Interviewer: What surface of the target does this binder cover?

Designer: A mostly helical face of a DUF4148 domain-containing protein from Oxalobacteraceae, where charged side chains lie among small alanines. The binder is an 82-residue minibinder with three helices. All structures here are modelled, and the effects on binding are predicted from them, not measured.

Interviewer: The target sequence is: MATLIAPAFAQNTATPKIDARQERQEMRIEQGVNSGQLTAKETANLDKREAKIESDKMKAEADGKVTRKERVHLNRELDHTSNKIYRKKHNARTAG

The starting binder is: NHKKKPPKPLNPLEIKAIIPEIIDLIEAIIEYIEDPSQAAKRKVIRKIRKTVSVYLLFINGDDDENTEIRAGLLEYLKKANQ

This is the structural model for those sequences.
């Protein structure tokens, strides 16, 4: 029930598919944190990338619509972040 | 050490962006109150991380000091989640 309220209330945006991708990435980052696959510093860098995407999304929406070029840019940022999440979760890190 | 730049006030566009993050955090907190679970608690912590990261990006931009602040917050939240 709360999840349905969140999309209807907070997610009235021009980029629903991008929003869904971003939410999935946030969950992948969380899973990496909880499993110990991501260090705190790696997680902070990924969180910074997510914040940048949010900022770019908001700038794209500022005039009431998001252009095709802006959507391509946002999707490329998501692709790069997805690759970073994968690489950091599978690098030869030691948790301690 | 020394001279620290004053924080910039958020412009209207940045204020508009942070409000949905605050709403998402509030909704996660309500969800946890209604059904306390580890999954709901982790979601609250995830939304705290996101809100702080967006705020830090707006006031300081993309610098390494913000990365250290985010990492410190994450470590604190992990201890608080125990």
């Amino acid at each position: 029930m709360a999840t349905l309220i969140a999309p209807a209330f907070a997610q009235n945006t021009a980029t629903p598919k991008i929003d869904a991708r971003q939410e999935r990435q946030e969950m992948r980052i969380e899973q990496g944190v909880n499993s110990g696959q991501l260090t705190a510093k790696e997680t902070a860098n990924l969180d910074k990338r997510e914040a940048k995407i949010e900022s770019d999304k908001m700038k794209a929406e500022a005039d009431g619509k998001v252009t095709r070029k802006e959507r391509v840019h946002l999707n490329r940022e998501l692709d790069h972040t997805s690759n970073k999440i994968y690489r950091k979760k599978h690098n030869a890190r030691t948790a301690g | 050490n020394h001279k620290k730049k004053p924080p910039k006030p958020l412009n209207p566009l940045e204020i508009k962006a942070i409000i949905p993050e605050i709403i998402d955090l509030i909704e996660a907190i309500i969800e946890y109150i209604e059904d306390p679970s580890q999954a709901a608690k982790r979601k609250v912590i995830r939304k705290i991380r996101k809100t702080v990261s967006v705020y830090l990006l707006f006031i300081n931009g993309d610098d390494d000091e913000n990365t250290e602040i985010r990492a410190g917050l994450l470590e604190y939240l992990k201890k608080a989640n125990q």

Every replacement is in the binder. How does the first candidate, R42→N/D63→S, fare?

Designer: It is predicted to boost binding and becomes the best design so far. On helix 2, R42 forms a salt bridge with target E30, whereas asparagine simply rests against it. In a loop, D63 grazes target K48, and serine has no lasting contact. Binder L74 also picks up target A44. These contacts don't clearly explain the gain, and neither replacement can be credited alone.

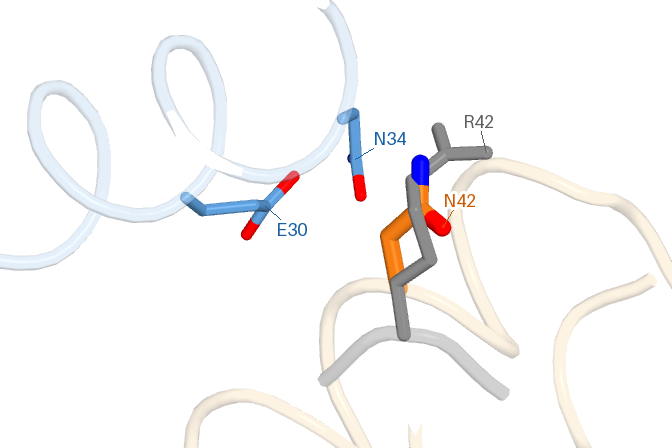
R42→N near target E30 and N34, with the old side chain gray, the new one orange and target residues blue. The close-ups each come from a single predicted structure, whose polar contacts are dashed; the text goes by what most predictions agree on, which may be fewer bonds.

Interviewer: With those carried forward, what about F58→R/A71→G?

Designer: That candidate underperforms in silico. F58 on helix 2 lies against target S55 and M58, while arginine only brushes S55. On helix 3, glycine gives up alanine's light contact with target A40 and A44. Lost aromatic packing or a more flexible helix could be responsible.

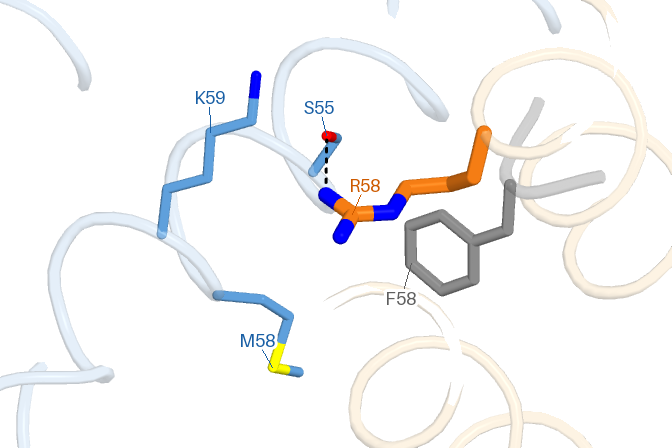
F58→R beside target S55, M58 and K59.

Interviewer: And E27→A, on helix 1?

Designer: Predicted binding is about the same, so it isn't kept. The glutamate only skims target A6 and P7, so there is probably little to lose when alanine falls short of them.

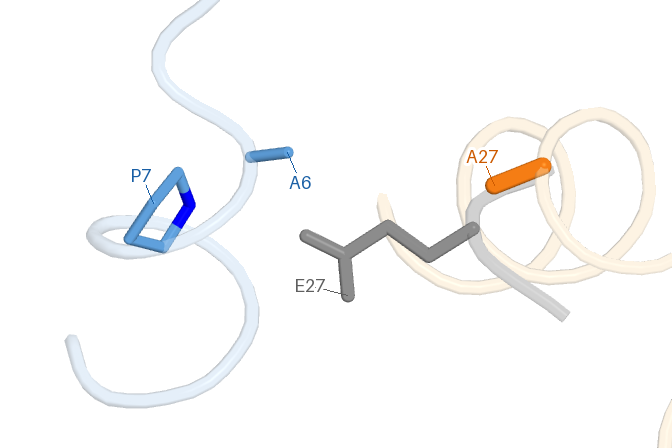
E27→A with target A6 and P7.

Interviewer: What happens with E31→A/K50→E?

Designer: The pair is predicted to diminish binding greatly. E31 on helix 1 has no stable target partner, but K50 on helix 2 forms salt bridges with target E26 and E54. The candidate can't be placed reliably, so its contacts are unknown. Repulsion from putting a glutamate between those acids is a plausible cause.

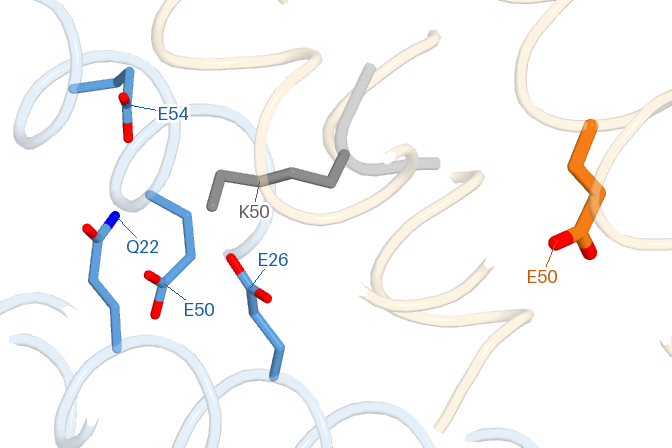
K50→E laid onto the earlier design's pose, with target Q22, E26, E50 and E54.

Interviewer: How about R49→H, next door?

Designer: It underperforms by a wide margin in silico. R49 lies against target D47 and forms a salt bridge with it. No dependable bound arrangement emerges with histidine, which is shorter and mostly uncharged, so it presumably can't sustain that pairing.

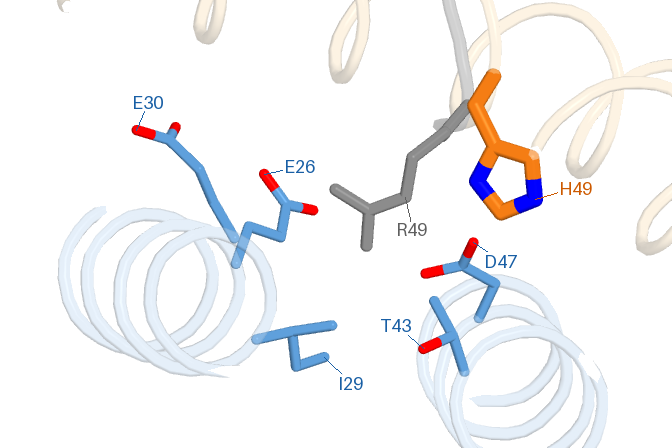
R49→H laid onto the earlier design's pose, with target E26, I29, E30, T43 and D47.

Interviewer: What does L74→F do on helix 3?

Designer: It comes out level in silico, and leucine stays. Leucine touches target A40, T43 and A44, while phenylalanine keeps only A40 and T43. The extra bulk seems to add nothing.

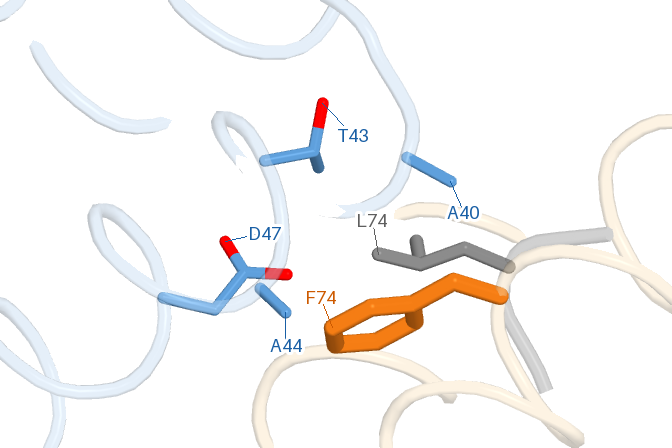
L74→F near target A40, T43, A44 and D47.

Interviewer: And R46→L/L57→F, both on helix 2?

Designer: Predicted binding hardly moves, so neither is adopted. R46 forms salt bridges with target E23 and E30 and lies along E26 and M27; leucine retains just E26. Meanwhile, F57 extends leucine's contact with target A51 to K52 and S55, and binder S53 gains a hydrogen bond to the backbone of target D47. Gains and losses may cancel.

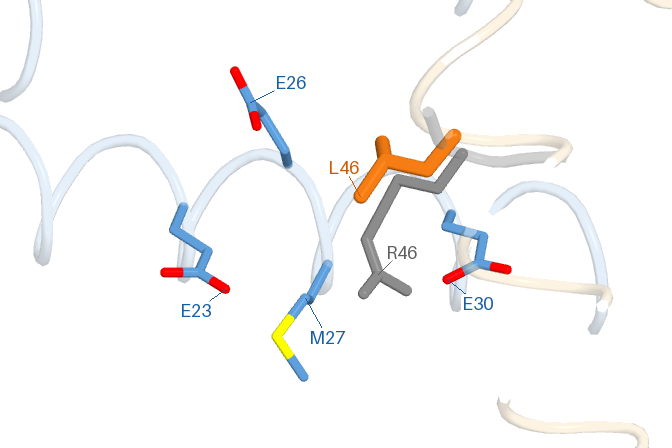
R46→L with target E23, E26, M27 and E30.

Interviewer: What comes of P20→Y/R49→L?

Designer: It is predicted to diminish binding. P20 on helix 1 has no persistent contact beforehand, and leucine can't reproduce R49's salt bridge to target D47. The missing charge is a likely cause, although the candidate's placement is uncertain and tyrosine may contribute.

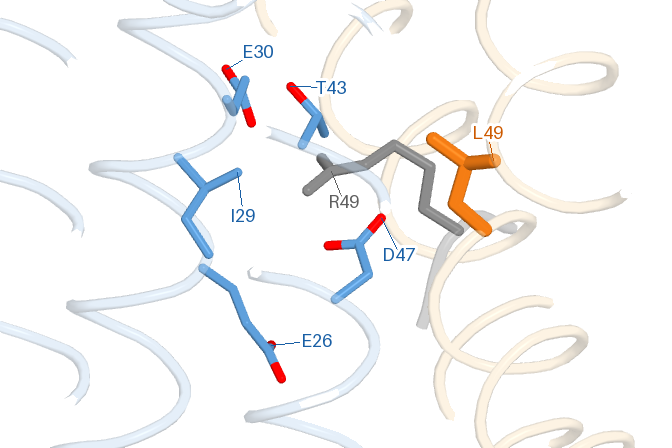
R49→L laid onto the earlier design's pose, with target E26, I29, E30, T43 and D47.

Interviewer: How does D24→M/R46→K compare?

Designer: In silico, it underperforms the best design so far. D24 on helix 1 has no regular target partner, while R46 pairs with target E23 and E30. Lysine keeps the positive charge, and without a trustworthy model of this complex, the contacts don't explain the drop.

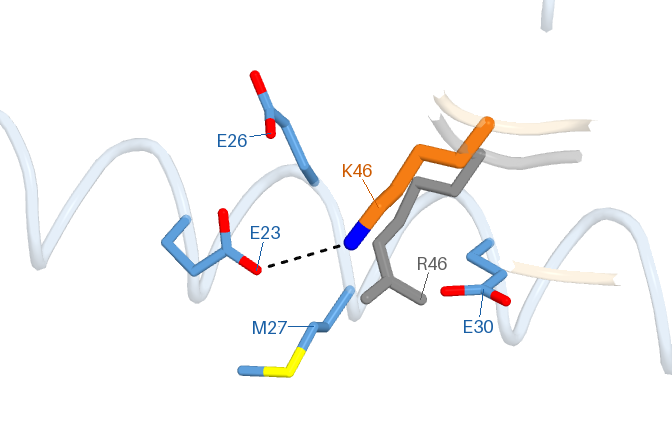
R46→K near target E23, E26, M27 and E30.

Interviewer: What about R70→I, on helix 3?

Designer: This is predicted to boost binding greatly, and it is carried forward. Isoleucine sits against target A44 and K48, just as arginine does. Around it, the backbone of binder S63 gains a hydrogen bond to target K48, binder N66 meets that lysine, and binder T67 hydrogen-bonds to target N45, though binder D62 loses its packing against the lysine. Removing a positive charge beside target K48 while keeping nonpolar contact may let this region settle closer.

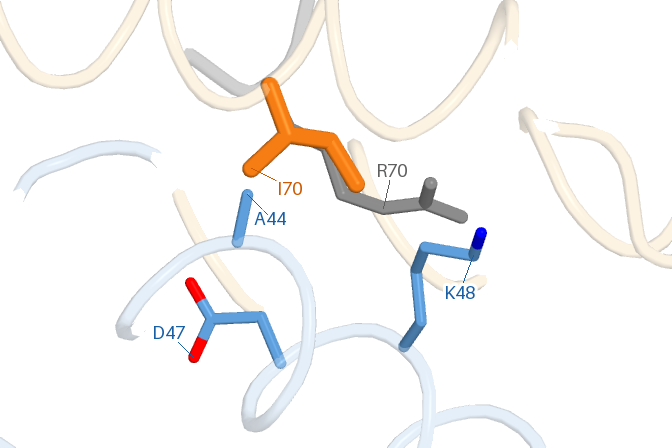
R70→I beside target A44, D47 and K48.

Interviewer: From there, what does N42→T/R49→N give?

Designer: A candidate that underperforms in silico. Position 42 shifts from target E30 to N34, and N49 offers target D47 a hydrogen bond in place of a salt bridge. Binder R46 switches its salt bridge from target E30 to D47, and binder K50 loses its bridge to target E54. Removing R49 may unsettle the neighbouring charge pairs.

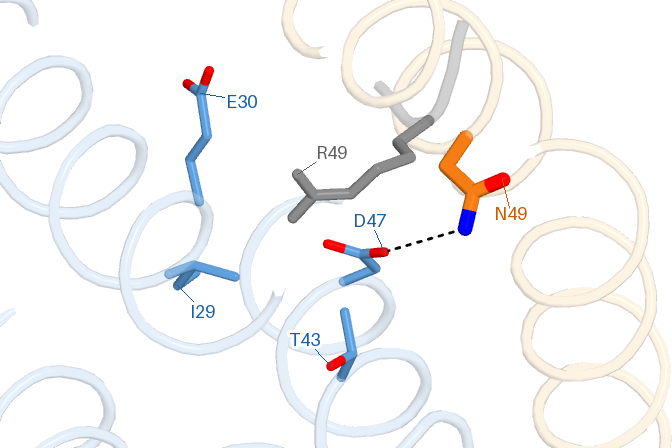
R49→N with target I29, E30, T43 and D47.

Interviewer: And K50→M/T67→D?

Designer: Together they are predicted to diminish binding. Methionine lies against target E26, E50 and E54 but lacks lysine's salt bridges. On helix 3, aspartate trades threonine's hydrogen bonds with target N45 and K48 for a salt bridge to K48. Binder helix 1 also loses contacts with target M58 and A62. Leaving the acids without a positive partner may be costly, but that effect isn't isolated.

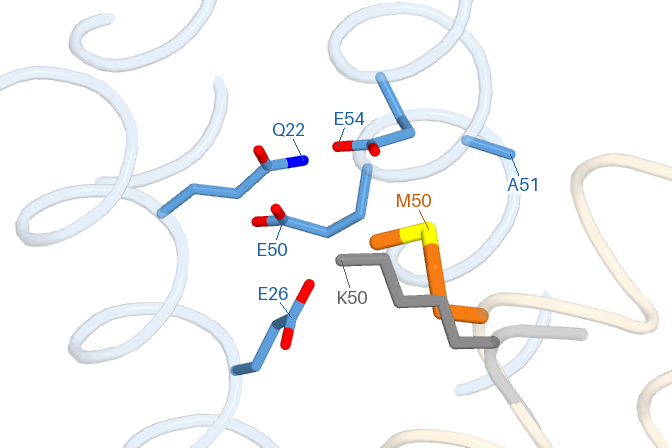
K50→M near target Q22, E26, E50, A51 and E54.

Interviewer: How does R49→L/N81→R fare?

Designer: It underperforms in silico. Leucine scarcely reaches target D47, and binder R46 again gives up its bridge to target E30, now pairing with E26 and D47. Position 81 on helix 3 only brushes target N34 either way, which points to the loss of R49 as the likelier cause.

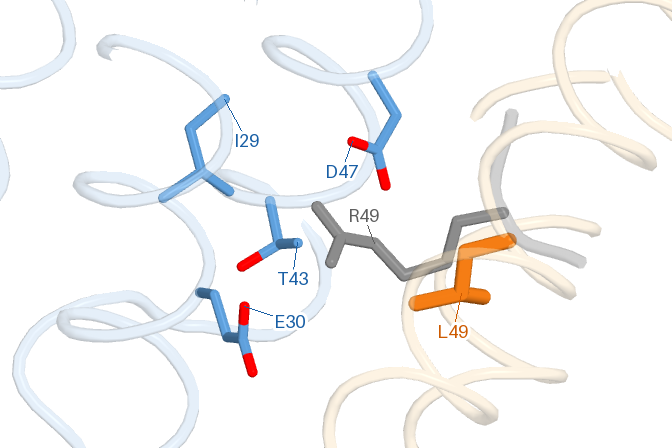
R49→L beside target I29, E30, T43 and D47.

Interviewer: What about L57→Y/L74→V?

Designer: This pair outperforms in silico and becomes the best design so far. Where leucine meets only target A51, tyrosine also covers K52 and S55. Valine keeps target A40 and T43 but lets go of A44. The ring's broader contact may help, though phenylalanine covers the same residues with no net gain alongside R46→L, and valine's share is unknown.

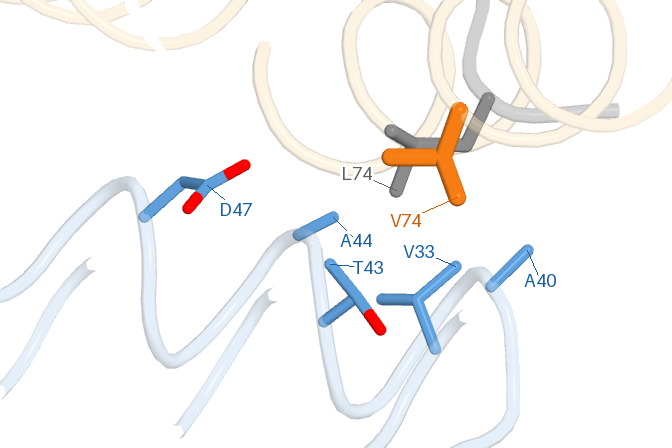
L74→V with target V33, A40, T43, A44 and D47.

Interviewer: And E21→L/T67→I?

Designer: Predicted binding is essentially unchanged, so they aren't kept. On helix 1, leucine removes a like charge near target E54 but hardly touches it. Isoleucine exchanges threonine's hydrogen bonds for packing against target A44, N45 and K48, while binder D64 and E68 gain salt bridges to target K48 and K41, respectively. The exchanges appear to balance.

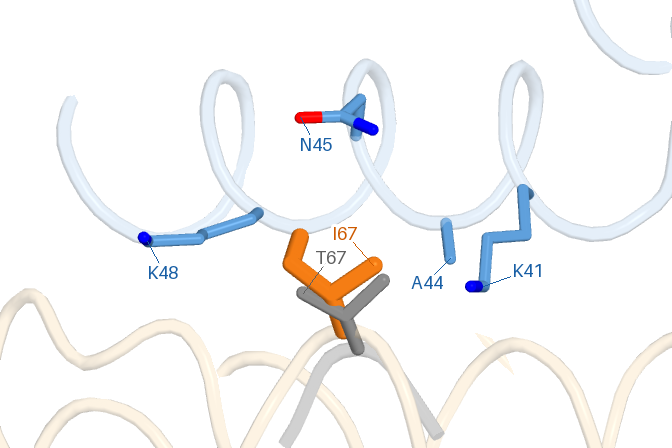
T67→I near target K41, A44, N45 and K48.

Interviewer: What does D35→N do?

Designer: It makes no clear difference in silico and is left out. Neither side chain at this loop position holds a contact with the target, which may be why the charge matters little.

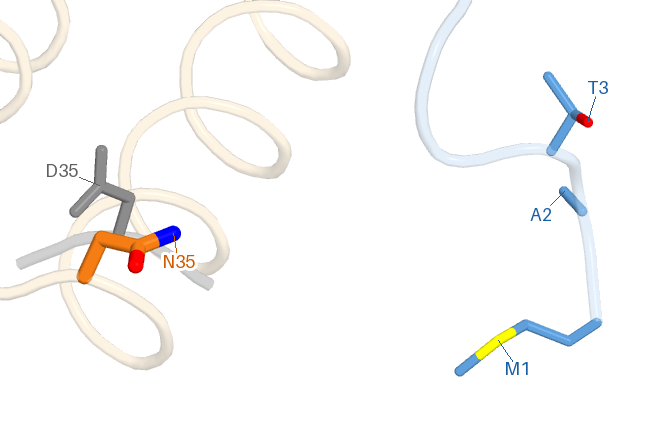
D35→N with target M1, A2 and T3.

Interviewer: How about I26→L?

Designer: The prediction is roughly a tie, so isoleucine stays. Neither residue engages the target steadily from this helix 1 position. Binder E68 gains a salt bridge to target K41, without evident benefit.

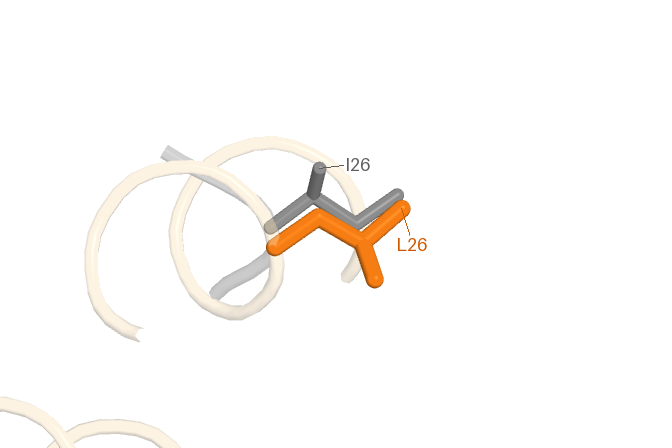
I26→L, with no target residue close enough to be drawn.

Interviewer: Which design ranks best overall?

Designer: The one carrying R42→N/L57→Y/D63→S/R70→I/L74→V, which far outperforms the start in silico. Its sequence is: NHKKKPPKPLNPLEIKAIIPEIIDLIEAIIEYIEDPSQAAKNKVIRKIRKTVSVYLYFINGDSDENTEIIAGLVEYLKKANQ

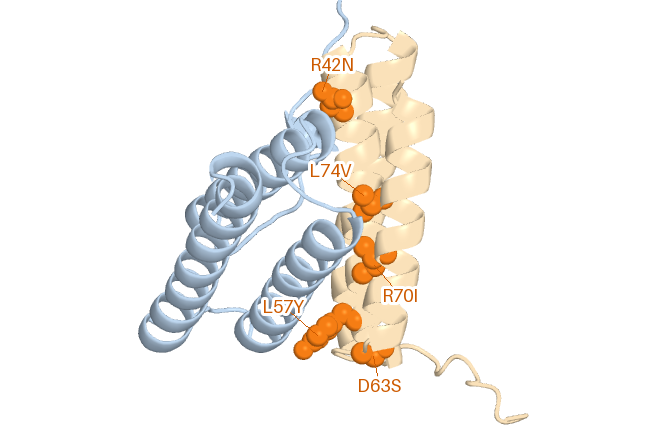
The whole final complex, with the target pale blue, the binder pale orange and side chains that differ from the start as orange spheres.

Interviewer: So what does this target want from a binder?

Designer: The predictions favor long, positive side chains on helix 2 facing the target's acids: binder R49 with target D47, binder K50 with target E26 and E54, and, less certainly, binder R46 with target E30. The case for R49 is strongest, since every candidate replacing it falls behind, including one with no other replacement.

Beside target A44 and K48, they favor nonpolar isoleucine over arginine at binder position 70, with binder D62, T67 and the S63 backbone supplying polar partners for that lysine. The best model also has aromatic binder residues Y57 and F58 covering the target from A51 to M58, binder L13 and A17 against target M58, and binder A71 and V74 against target A40. Position 74 appears to accept nonpolar side chains of several sizes.

The predictions argue against removing the positive charge at binder position 49 or restoring arginine at 70. On the weaker evidence of paired replacements, they also disfavor a neutral or acidic residue at 50, and arginine at 58 together with glycine at 71.